# Mutations in a minibinder against 8-oxo-dGTP diphosphatase

The target is a bacterial 8-oxo-dGTP diphosphatase: MNESAPRHTGSSIIIHDGRGSVLLFLRDDKKEIPYPGMWDLPGGHVEAGETPYRCIVREMMEEIETDVEGCRPFRRYEFRDRTEHVFEMRLELDLERTTLHEGQLLRWFTRGETERTELAYGFNRVLGEWFEAFSG

The starting binder is the first reference: MSEKEKKELFEIAKNVVKEVLGGDADDSWYEFYVDPFSNPKRFKKYAENVAEVNKKNLEQDLKVLKELLKSKKLTPEMLKSLKEVEKILKEVLQ

Backbone model:
């Protein structure tokens, strides 16, 4: 049975190395989740009583044990399924030393790689807009 | 700071943030400033992290904060929190 989920509020983050690469994670390849096996921005659902900023700080500590206090808003997006608050932070991570608690893999993507990859949740548009602002 | 006070601070911040950041500001920026400015203990961690990367961001934060402090709509609790945040910002930016 195919039921649409209720609309939600989400937070995601563009972690970048300051040289044009961004951090993506590969979603689990499970039938019961949305966008199985697709590349995605790190993030999650905003909980009751939580701001989008607190959400992304909490999610990054939970998912990859990474402190993103100090990340900045980039842009808010209204999608059919959600309101998405996108943050950004320059932060170089050593992926061999980074713990991943959700998903299959973390990887740095160049702009060109993101343009050739279909991303989960409509994030191709988000990254396209971010790369435009970053290079301008 | 109570949820009611955070909502009131959000409405005050909306106009101030638009004025300081210009036409590209949206609700993510208005809500953003309410969170760190409403919790001075967490703000110190935030400010130290930002100072390691880009002090210009803290200078923007200070500019927004100074405009907020001009508002006649601040409650005593808002003013106390914002003044504590201002002290932290000035110390970190020294």
């Amino acid at each position: 049975m195919n039921e649409s989920a209720p609309r939600h509020t989400g937070s995601s983050i563009i972690i970048h190395d300051g040289r044009g690469s961004v951090l993506l994670f590969l979603r689990d390849d499970k039938k019961e989740i949305p966008y199985p096996g697709m590349w995605d921005l790190p993030g999650g659902h905003v909980e009751a009583g939580e701001t989008p900023y607190r959400c992304i700080v909490r999610e990054m500590m939970e998912e990859i044990e990474t402190d993103v206090e100090g990340c900045r808003p980039f842009r808010r997006y209204e999608f059919r399924d959600r309101t998405e608050h996108v943050f950004e932070m320059r932060l170089e991570l050593d992926l061999e030393r980074t713990t991943l608690h959700e998903g299959q893999l973390l990887r740095w993507f160049t702009r060109g790689e993101t343009e050739r990859t279909e991303l989960a949740y409509g994030f191709n548009r988000v990254l396209g807009e971010w790369f435009e602002a970053f290079s301008g | 700071m109570s949820e009611k006070e955070k909502k009131e601070l959000f409405e005050i911040a909306k106009n101030v943030v638009k004025e300081v950041l210009g036409g590209d500001a949206d609700d993510s920026w208005y809500e953003f400033y309410v969170d760190p400015f409403s919790n001075p203990k967490r703000f110190k961690k935030y400010a130290e992290n930002v100072a390691e990367v880009n002090k210009k961001n803290l200078e923007q934060d200070l500019k927004v904060l100074k405009e907020l402090l001009k508002s006649k709509k601040l409650t005593p609790e808002m003013l106390k929190s914002l003044k504590e945040v201002e002290k932290i910002l000035k110390e970190v930016l020294q």

All structures and outcomes here are a structural model's predictions, plausible but untested by experiment.

## Glu31Leu/Arg42Trp

Problem: Binder Glu31, in helix 2, rests on target Pro52, while binder Arg42, in helix 3, lies against the like-charged target Arg54. Does Glu31Leu/Arg42Trp leave binding better or worse than the reference?

Solution: Far worse, the model predicts, and the reference stays. The candidate cannot be placed reliably on the target. Hydrophobic replacements may suit this partly polar surface poorly, though neither can be blamed alone.

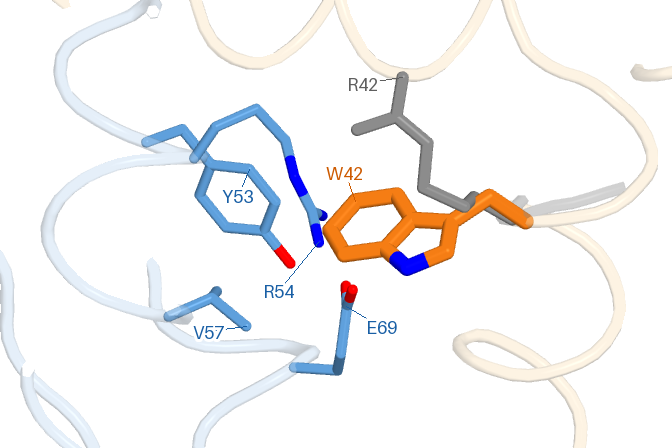
Arg42Trp is overlaid on the reference pose, with the old side chain gray, the new one orange, and target Tyr53, Arg54, Val57 and Glu69 blue. These views use one predicted model apiece and draw its polar contacts as dashes; the text goes by what most predictions agree on, which may be fewer bonds.

## Asp35Thr/Asn57Glu

Problem: Binder Asp35, in helix 2, touches target Thr51 and Arg54. Binder Asn57, in helix 4, lies against target Arg72 and makes a backbone hydrogen bond to it. Is the binder worse after Asp35Thr/Asn57Glu?

Solution: No, predicted binding is about the same, so the reference stays. In a shifted pose, binder Thr35 only grazes the target. Binder Glu57 adds a salt bridge to target Arg72 but approaches target Glu88, so attraction and repulsion may cancel.

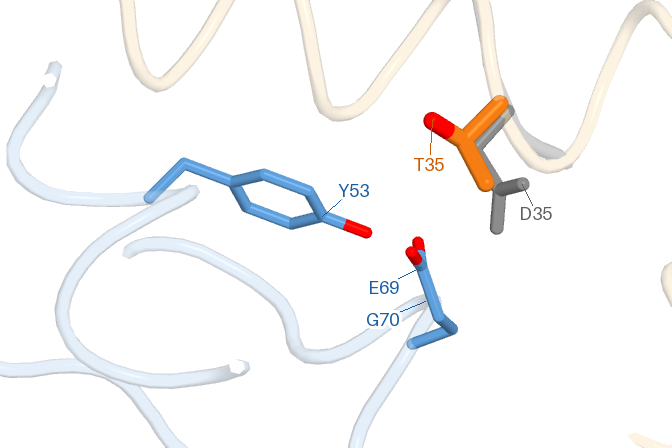
Asp35Thr is shown in the candidate's pose with target Tyr53, Glu69 and Gly70.

## Asn15Lys

Problem: Binder Asn15, in helix 1, has no lasting contact with the target. Is binding increased, decreased or unchanged by Asn15Lys?

Solution: Increased, by prediction, and this candidate becomes the reference. The lysine makes no lasting contact either, but the pose shifts. The salt bridge to target Arg76 passes from binder Asp27 to Asp26, binder Ser28 meets target Phe87, and binder Glu31 trades target Pro52 for a hydrogen bond to Thr51. The effect appears indirect, and the contacts do not reveal its cause.

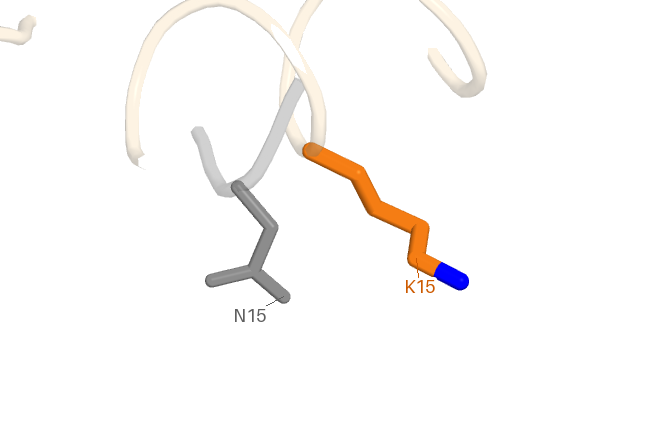
Asn15Lys is shown with no target residue near enough to draw.

## Gly23Leu/Trp29Phe

Problem: Binder Gly23, in a loop, brushes target Arg76, and binder Trp29, in helix 2, lies on target Arg72 and Pro73. Does Gly23Leu/Trp29Phe bind less well than the reference?

Solution: Yes, far less well in the model, and it is dropped. No reliable pose emerges. The smaller ring may cover the target poorly, or losing glycine may strain the loop.

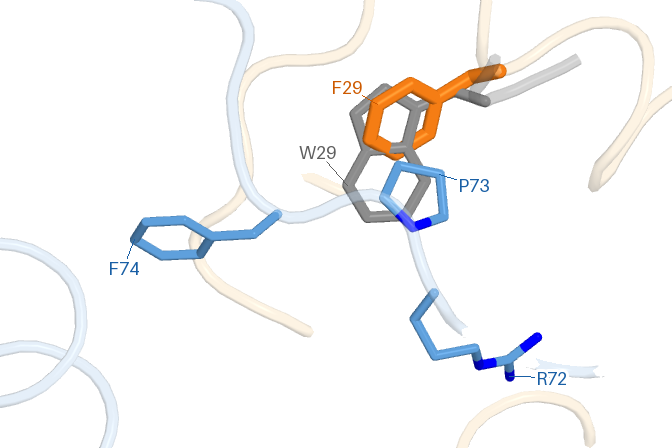
Trp29Phe appears beside target Arg72, Pro73 and Phe74.

## Asp26Phe/Pro36Val

Problem: Binder Asp26, in the loop, forms a salt bridge with target Arg76, while binder Pro36, in helix 2, has no stable target contact. Would Asp26Phe/Pro36Val be preferred over the reference?

Solution: Yes, it is predicted to bind far better and becomes the reference. Binder Phe26 spreads along the target strand from Pro73 to Arg76, binder Asp27 takes over the salt bridge, and binder Ser28 hydrogen-bonds to target His85. Binder Val36 stays off the target, but replacing proline may steady the helix. Either mutation could supply the gain.

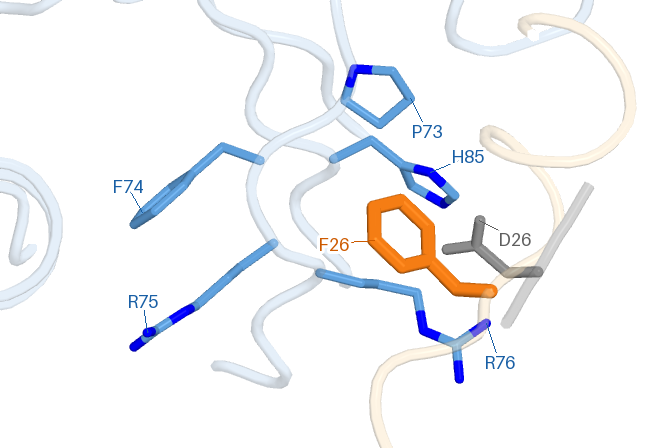
Asp26Phe is drawn with target Pro73, Phe74, Arg75, Arg76 and His85.

## Arg42Asn

Problem: Binder Arg42 now forms a salt bridge with Glu69 in a target loop. Does Arg42Asn leave binding better or worse?

Solution: Worse, by prediction, so arginine stays. The asparagine only skims target Arg54 and Glu69, and as the pose shifts, binder Ser28 leaves target Pro73 and Phe87. A short, neutral side chain probably lacks the reach and charge to hold the glutamate.

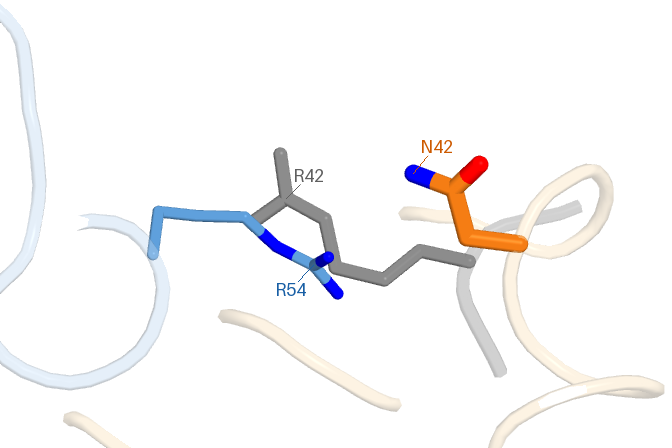
Arg42Asn is shown in the candidate's pose near target Arg54.

## Asp61Leu

Problem: Binder Asp61, in helix 4, forms a salt bridge with target Arg72. Is the binder worse after Asp61Leu?

Solution: Yes, it is expected to bind far worse, and the reference stands. The model finds no dependable pose. Leucine offers neither charge nor side-chain hydrogen bonds, which probably makes it a poor partner for the arginine.

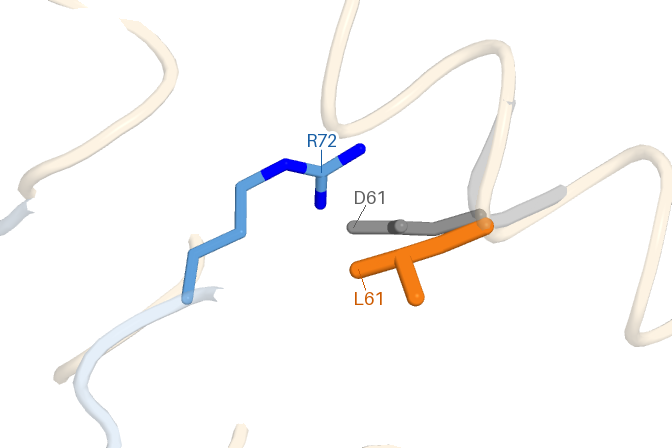
Asp61Leu is overlaid on the reference pose beside target Arg72.

## Trp29Met

Problem: Binder Trp29 covers target Arg72 and Pro73. Does Trp29Met increase binding, decrease it or leave it unchanged?

Solution: Computed binding decreases sharply, so tryptophan stays. Methionine scarcely reaches target Pro73, binder Phe26 loses target Phe74, and binder Glu31 loses its contacts with target Thr51 and Tyr53. A flexible chain seems unable to replace the broad, rigid ring, which may also position its neighbors.

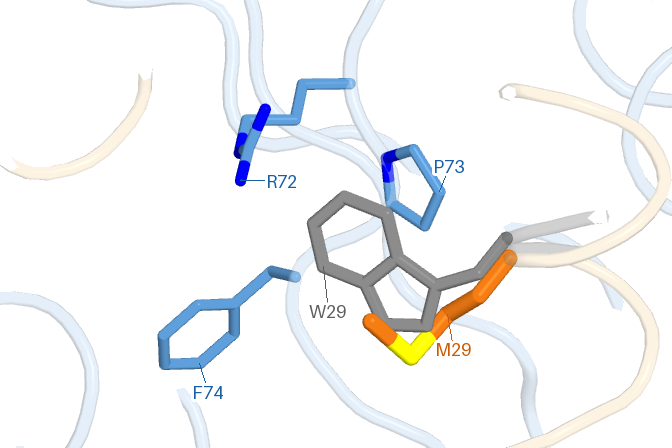
Trp29Met appears with target Arg72, Pro73 and Phe74.

## Phe26Asp/Asp35Ile

Problem: Binder Phe26 lies along target Pro73 to Arg76, and binder Asp35 hydrogen-bonds to target Tyr53. Would Phe26Asp/Asp35Ile be preferred for engaging the target?

Solution: Yes, it is predicted to bind better and becomes the reference. Binder Asp26 regains its salt bridge with target Arg76, binder Ile35 settles against target Tyr53 and Glu69, and binder Phe32 reaches target Gly70. Isoleucine plausibly suits the tyrosine ring and the glutamate's carbon chain. Phenylalanine is dispensable at binder position 26, hinting that Pro36Val contributes to the earlier gain.

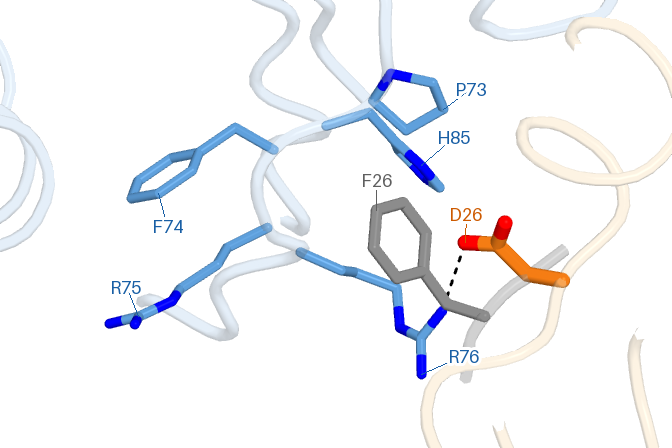
Phe26Asp is drawn with target Pro73, Phe74, Arg75, Arg76 and His85.

## Trp29Glu/Lys56Thr

Problem: Binder Trp29 rests on target Arg72 and Pro73, while binder Lys56, in helix 4, grazes target Gly136. Does Trp29Glu/Lys56Thr bind less well than the reference?

Solution: Yes, less well in the model, and it is set aside. Binder Glu29 touches target Pro73 but forms no salt bridge with Arg72, and binder Thr56 has no lasting contact. Losing the ring is the likelier cause, given the methionine result.

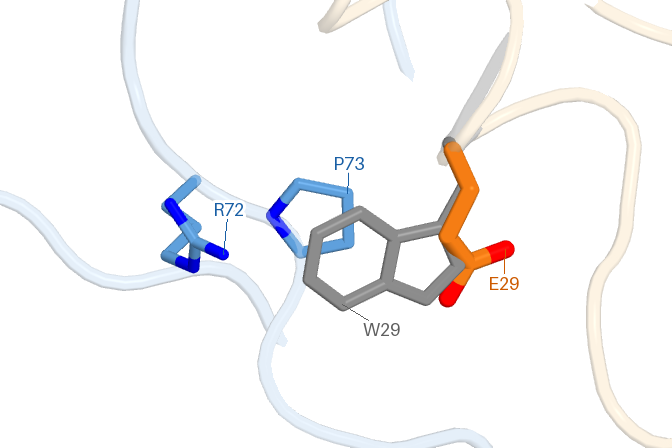
Trp29Glu is shown beside target Arg72 and Pro73.

## Arg42Lys/Gln60Met

Problem: Binder Arg42 lies against target Glu69 in a salt bridge, and binder Gln60, in helix 4, brushes target Arg72. Does Arg42Lys/Gln60Met leave binding better or worse?

Solution: Neither; predicted binding is about equal, and the reference stays. Lysine preserves the packing and salt bridge, while methionine remains at the fringe of target Arg72. Either long, positive side chain appears to serve at binder position 42.

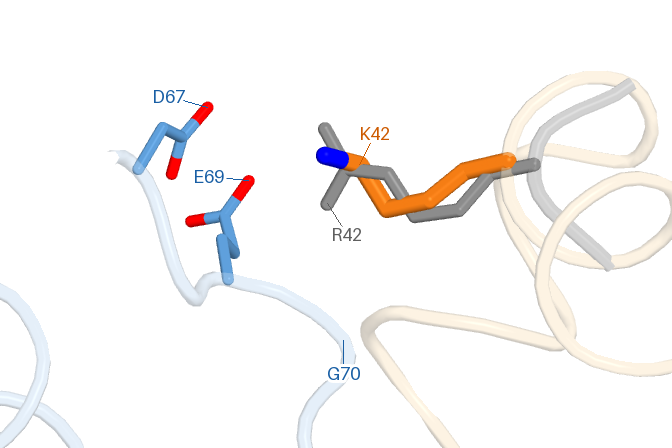
Arg42Lys appears with target Asp67, Glu69 and Gly70.

## Ile35His/Asn49Asp

Problem: Binder Ile35 sits against target Tyr53 and Glu69. Binder Asn49, in helix 3, leans on target Arg90 and makes a backbone hydrogen bond to it. Is the binder worse after Ile35His/Asn49Asp?

Solution: Yes, modelled binding is worse, and neither mutation is kept. Histidine keeps target Glu69 and hydrogen-bonds to the Gly70 backbone but leaves Tyr53. Binder Asp49 hardly meets target Arg90 despite their opposite charges, and binder Arg42 loses its salt bridge. These losses probably outweigh the new hydrogen bonds.

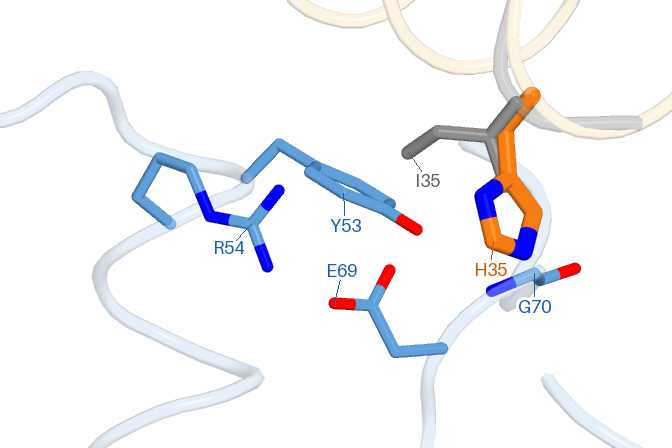
Ile35His is drawn with target Tyr53, Arg54, Glu69 and Gly70.

## Ala25Gly/Glu31Arg

Problem: Binder Ala25, in the loop, skims target Arg76. Binder Glu31 hydrogen-bonds to target Thr51 and lies against it and Tyr53. Is binding increased, decreased or unchanged by Ala25Gly/Glu31Arg?

Solution: Greatly decreased, by prediction, so the reference stands. The candidate has no trustworthy pose. Arginine may be repelled by nearby target Arg54, and glycine may loosen the loop. The leucine candidate also fares badly, suggesting that binder Glu31 matters, although neither candidate changes it alone.

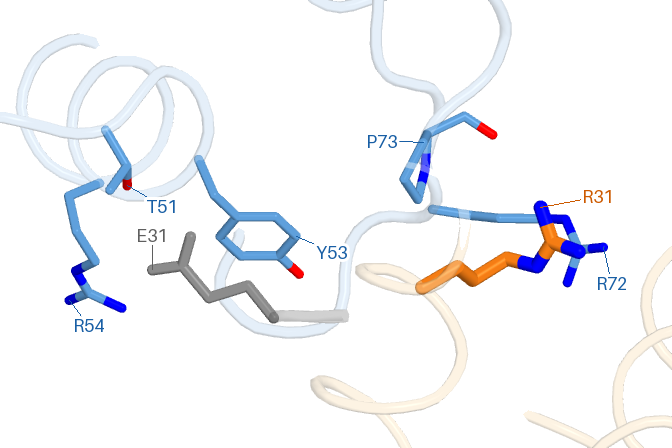
Glu31Arg is overlaid on the reference pose with target Thr51, Tyr53, Arg54, Arg72 and Pro73.

## Tyr30Ala/Gln60Glu

Problem: Binder Tyr30, in helix 2, has no stable target contact, and binder Gln60 only grazes target Arg72. Would Tyr30Ala/Gln60Glu be preferred over the reference?

Solution: Yes, it is expected to bind better and becomes the reference. Target Arg72 gains a salt bridge from binder Glu60 and a hydrogen bond from binder Asn57, while the backbone of binder Asp24 bonds to target Arg76. The added charge pair is a plausible cause, though the alanine could help without touching the target.

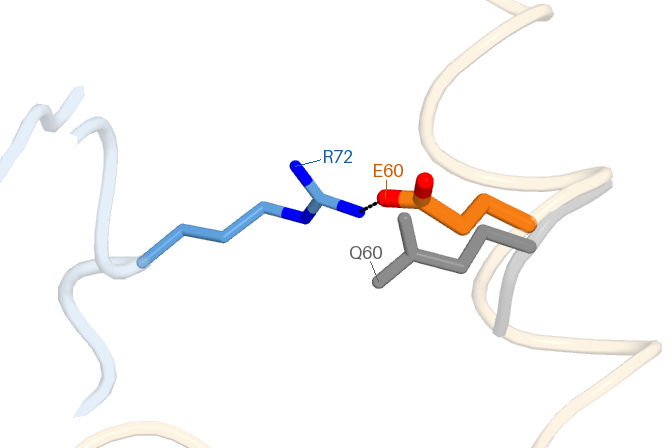
Gln60Glu is shown beside target Arg72.

## Trp29Glu/Asn49Tyr

Problem: Binder Trp29 covers target Arg72 and Pro73, and the backbone of binder Asn49 hydrogen-bonds to target Arg90. Does Trp29Glu/Asn49Tyr bind less well?

Solution: Yes, far less well in the model, and it is dropped. Tyrosine adds packing and a hydrogen bond to target Arg90, but glutamate touches only target Pro73, and binder Asn57 loses a hydrogen bond to target Arg72. The added contacts apparently cannot offset losing tryptophan, and tyrosine may carry its own cost.

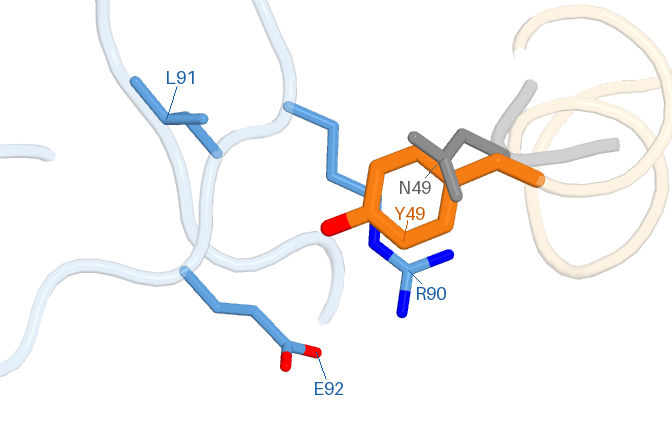
Asn49Tyr appears with target Arg90, Leu91 and Glu92.

## Asp61Tyr

Problem: Binder Asp61 forms a salt bridge with target Arg72, now alongside binder Glu60. Does Asp61Tyr leave binding better or worse?

Solution: Worse, by prediction, so aspartate stays. Tyrosine lies against target Arg72 and hydrogen-bonds to it, but its predecessor's salt bridge is gone, and binder Tyr46 loses its hydrogen bond to that arginine. Together with the leucine result, this suggests that a compact acid fits best.

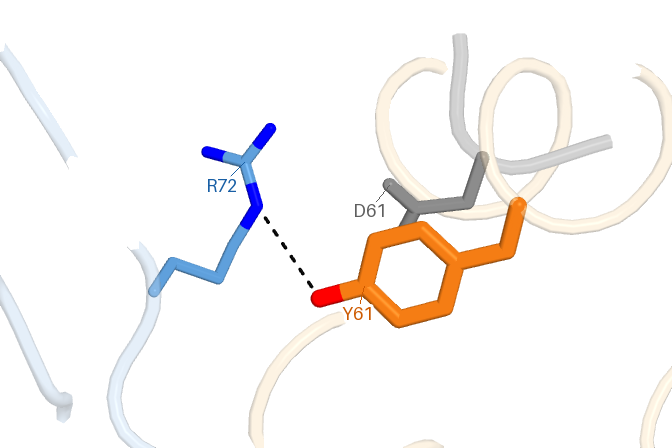
Asp61Tyr is drawn with target Arg72.

## Val53Ser

Problem: Binder Val53, in helix 3, nestles against target Gly18, Arg90 and Phe134. Is the binder worse after Val53Ser?

Solution: No, computed binding is about the same, and the reference stays. Serine keeps target Gly18 and Phe134 but loses Arg90, while binder Lys56 gains a hydrogen bond to the backbone of target Ala133. These small changes may balance.

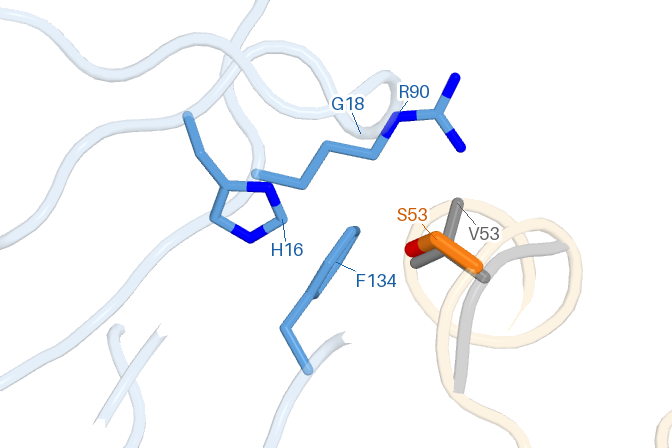
Val53Ser is shown with target His16, Gly18, Arg90 and Phe134.

## What the target wants from a binder

The best design carries Asn15Lys/Tyr30Ala/Asp35Ile/Pro36Val/Gln60Glu and is predicted to bind far better than the start: MSEKEKKELFEIAKKVVKEVLGGDADDSWAEFYVIVFSNPKRFKKYAENVAEVNKKNLEEDLKVLKELLKSKKLTPEMLKSLKEVEKILKEVLQ

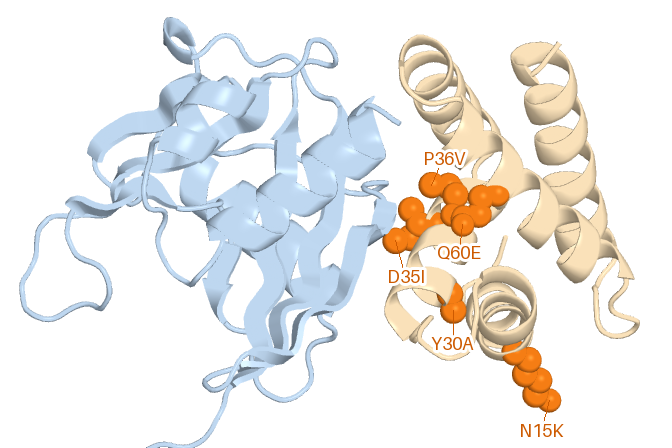
The final complex shows the target in pale blue and the binder in pale orange, with side chains that differ from the start as orange spheres.

The predictions favor surrounding target Arg72. Binder Trp29 and Phe32 lay aromatic rings against it and target Pro73, binder Tyr46 and Asn57 supply hydrogen bonds, and binder Glu60 and Asp61 supply negative charge.

Around that center, they favor a long, positive side chain at binder position 42 for target Glu69, isoleucine at binder position 35 against target Tyr53, and binder Glu31 beside target Thr51. Binder position 26 can meet target Arg76 with either aspartate or phenylalanine, and binder position 53 accepts valine or serine. Away from the contacts, binder Lys15 is favored on its own, while binder Ala30 and Val36 are supported only in combination with other mutations.

The predictions argue most clearly against replacing binder Trp29 or removing the charge at binder positions 42 and 61. Candidates that replace binder Glu31 or Asn49 also fare poorly, though each carries a second mutation that may share the blame.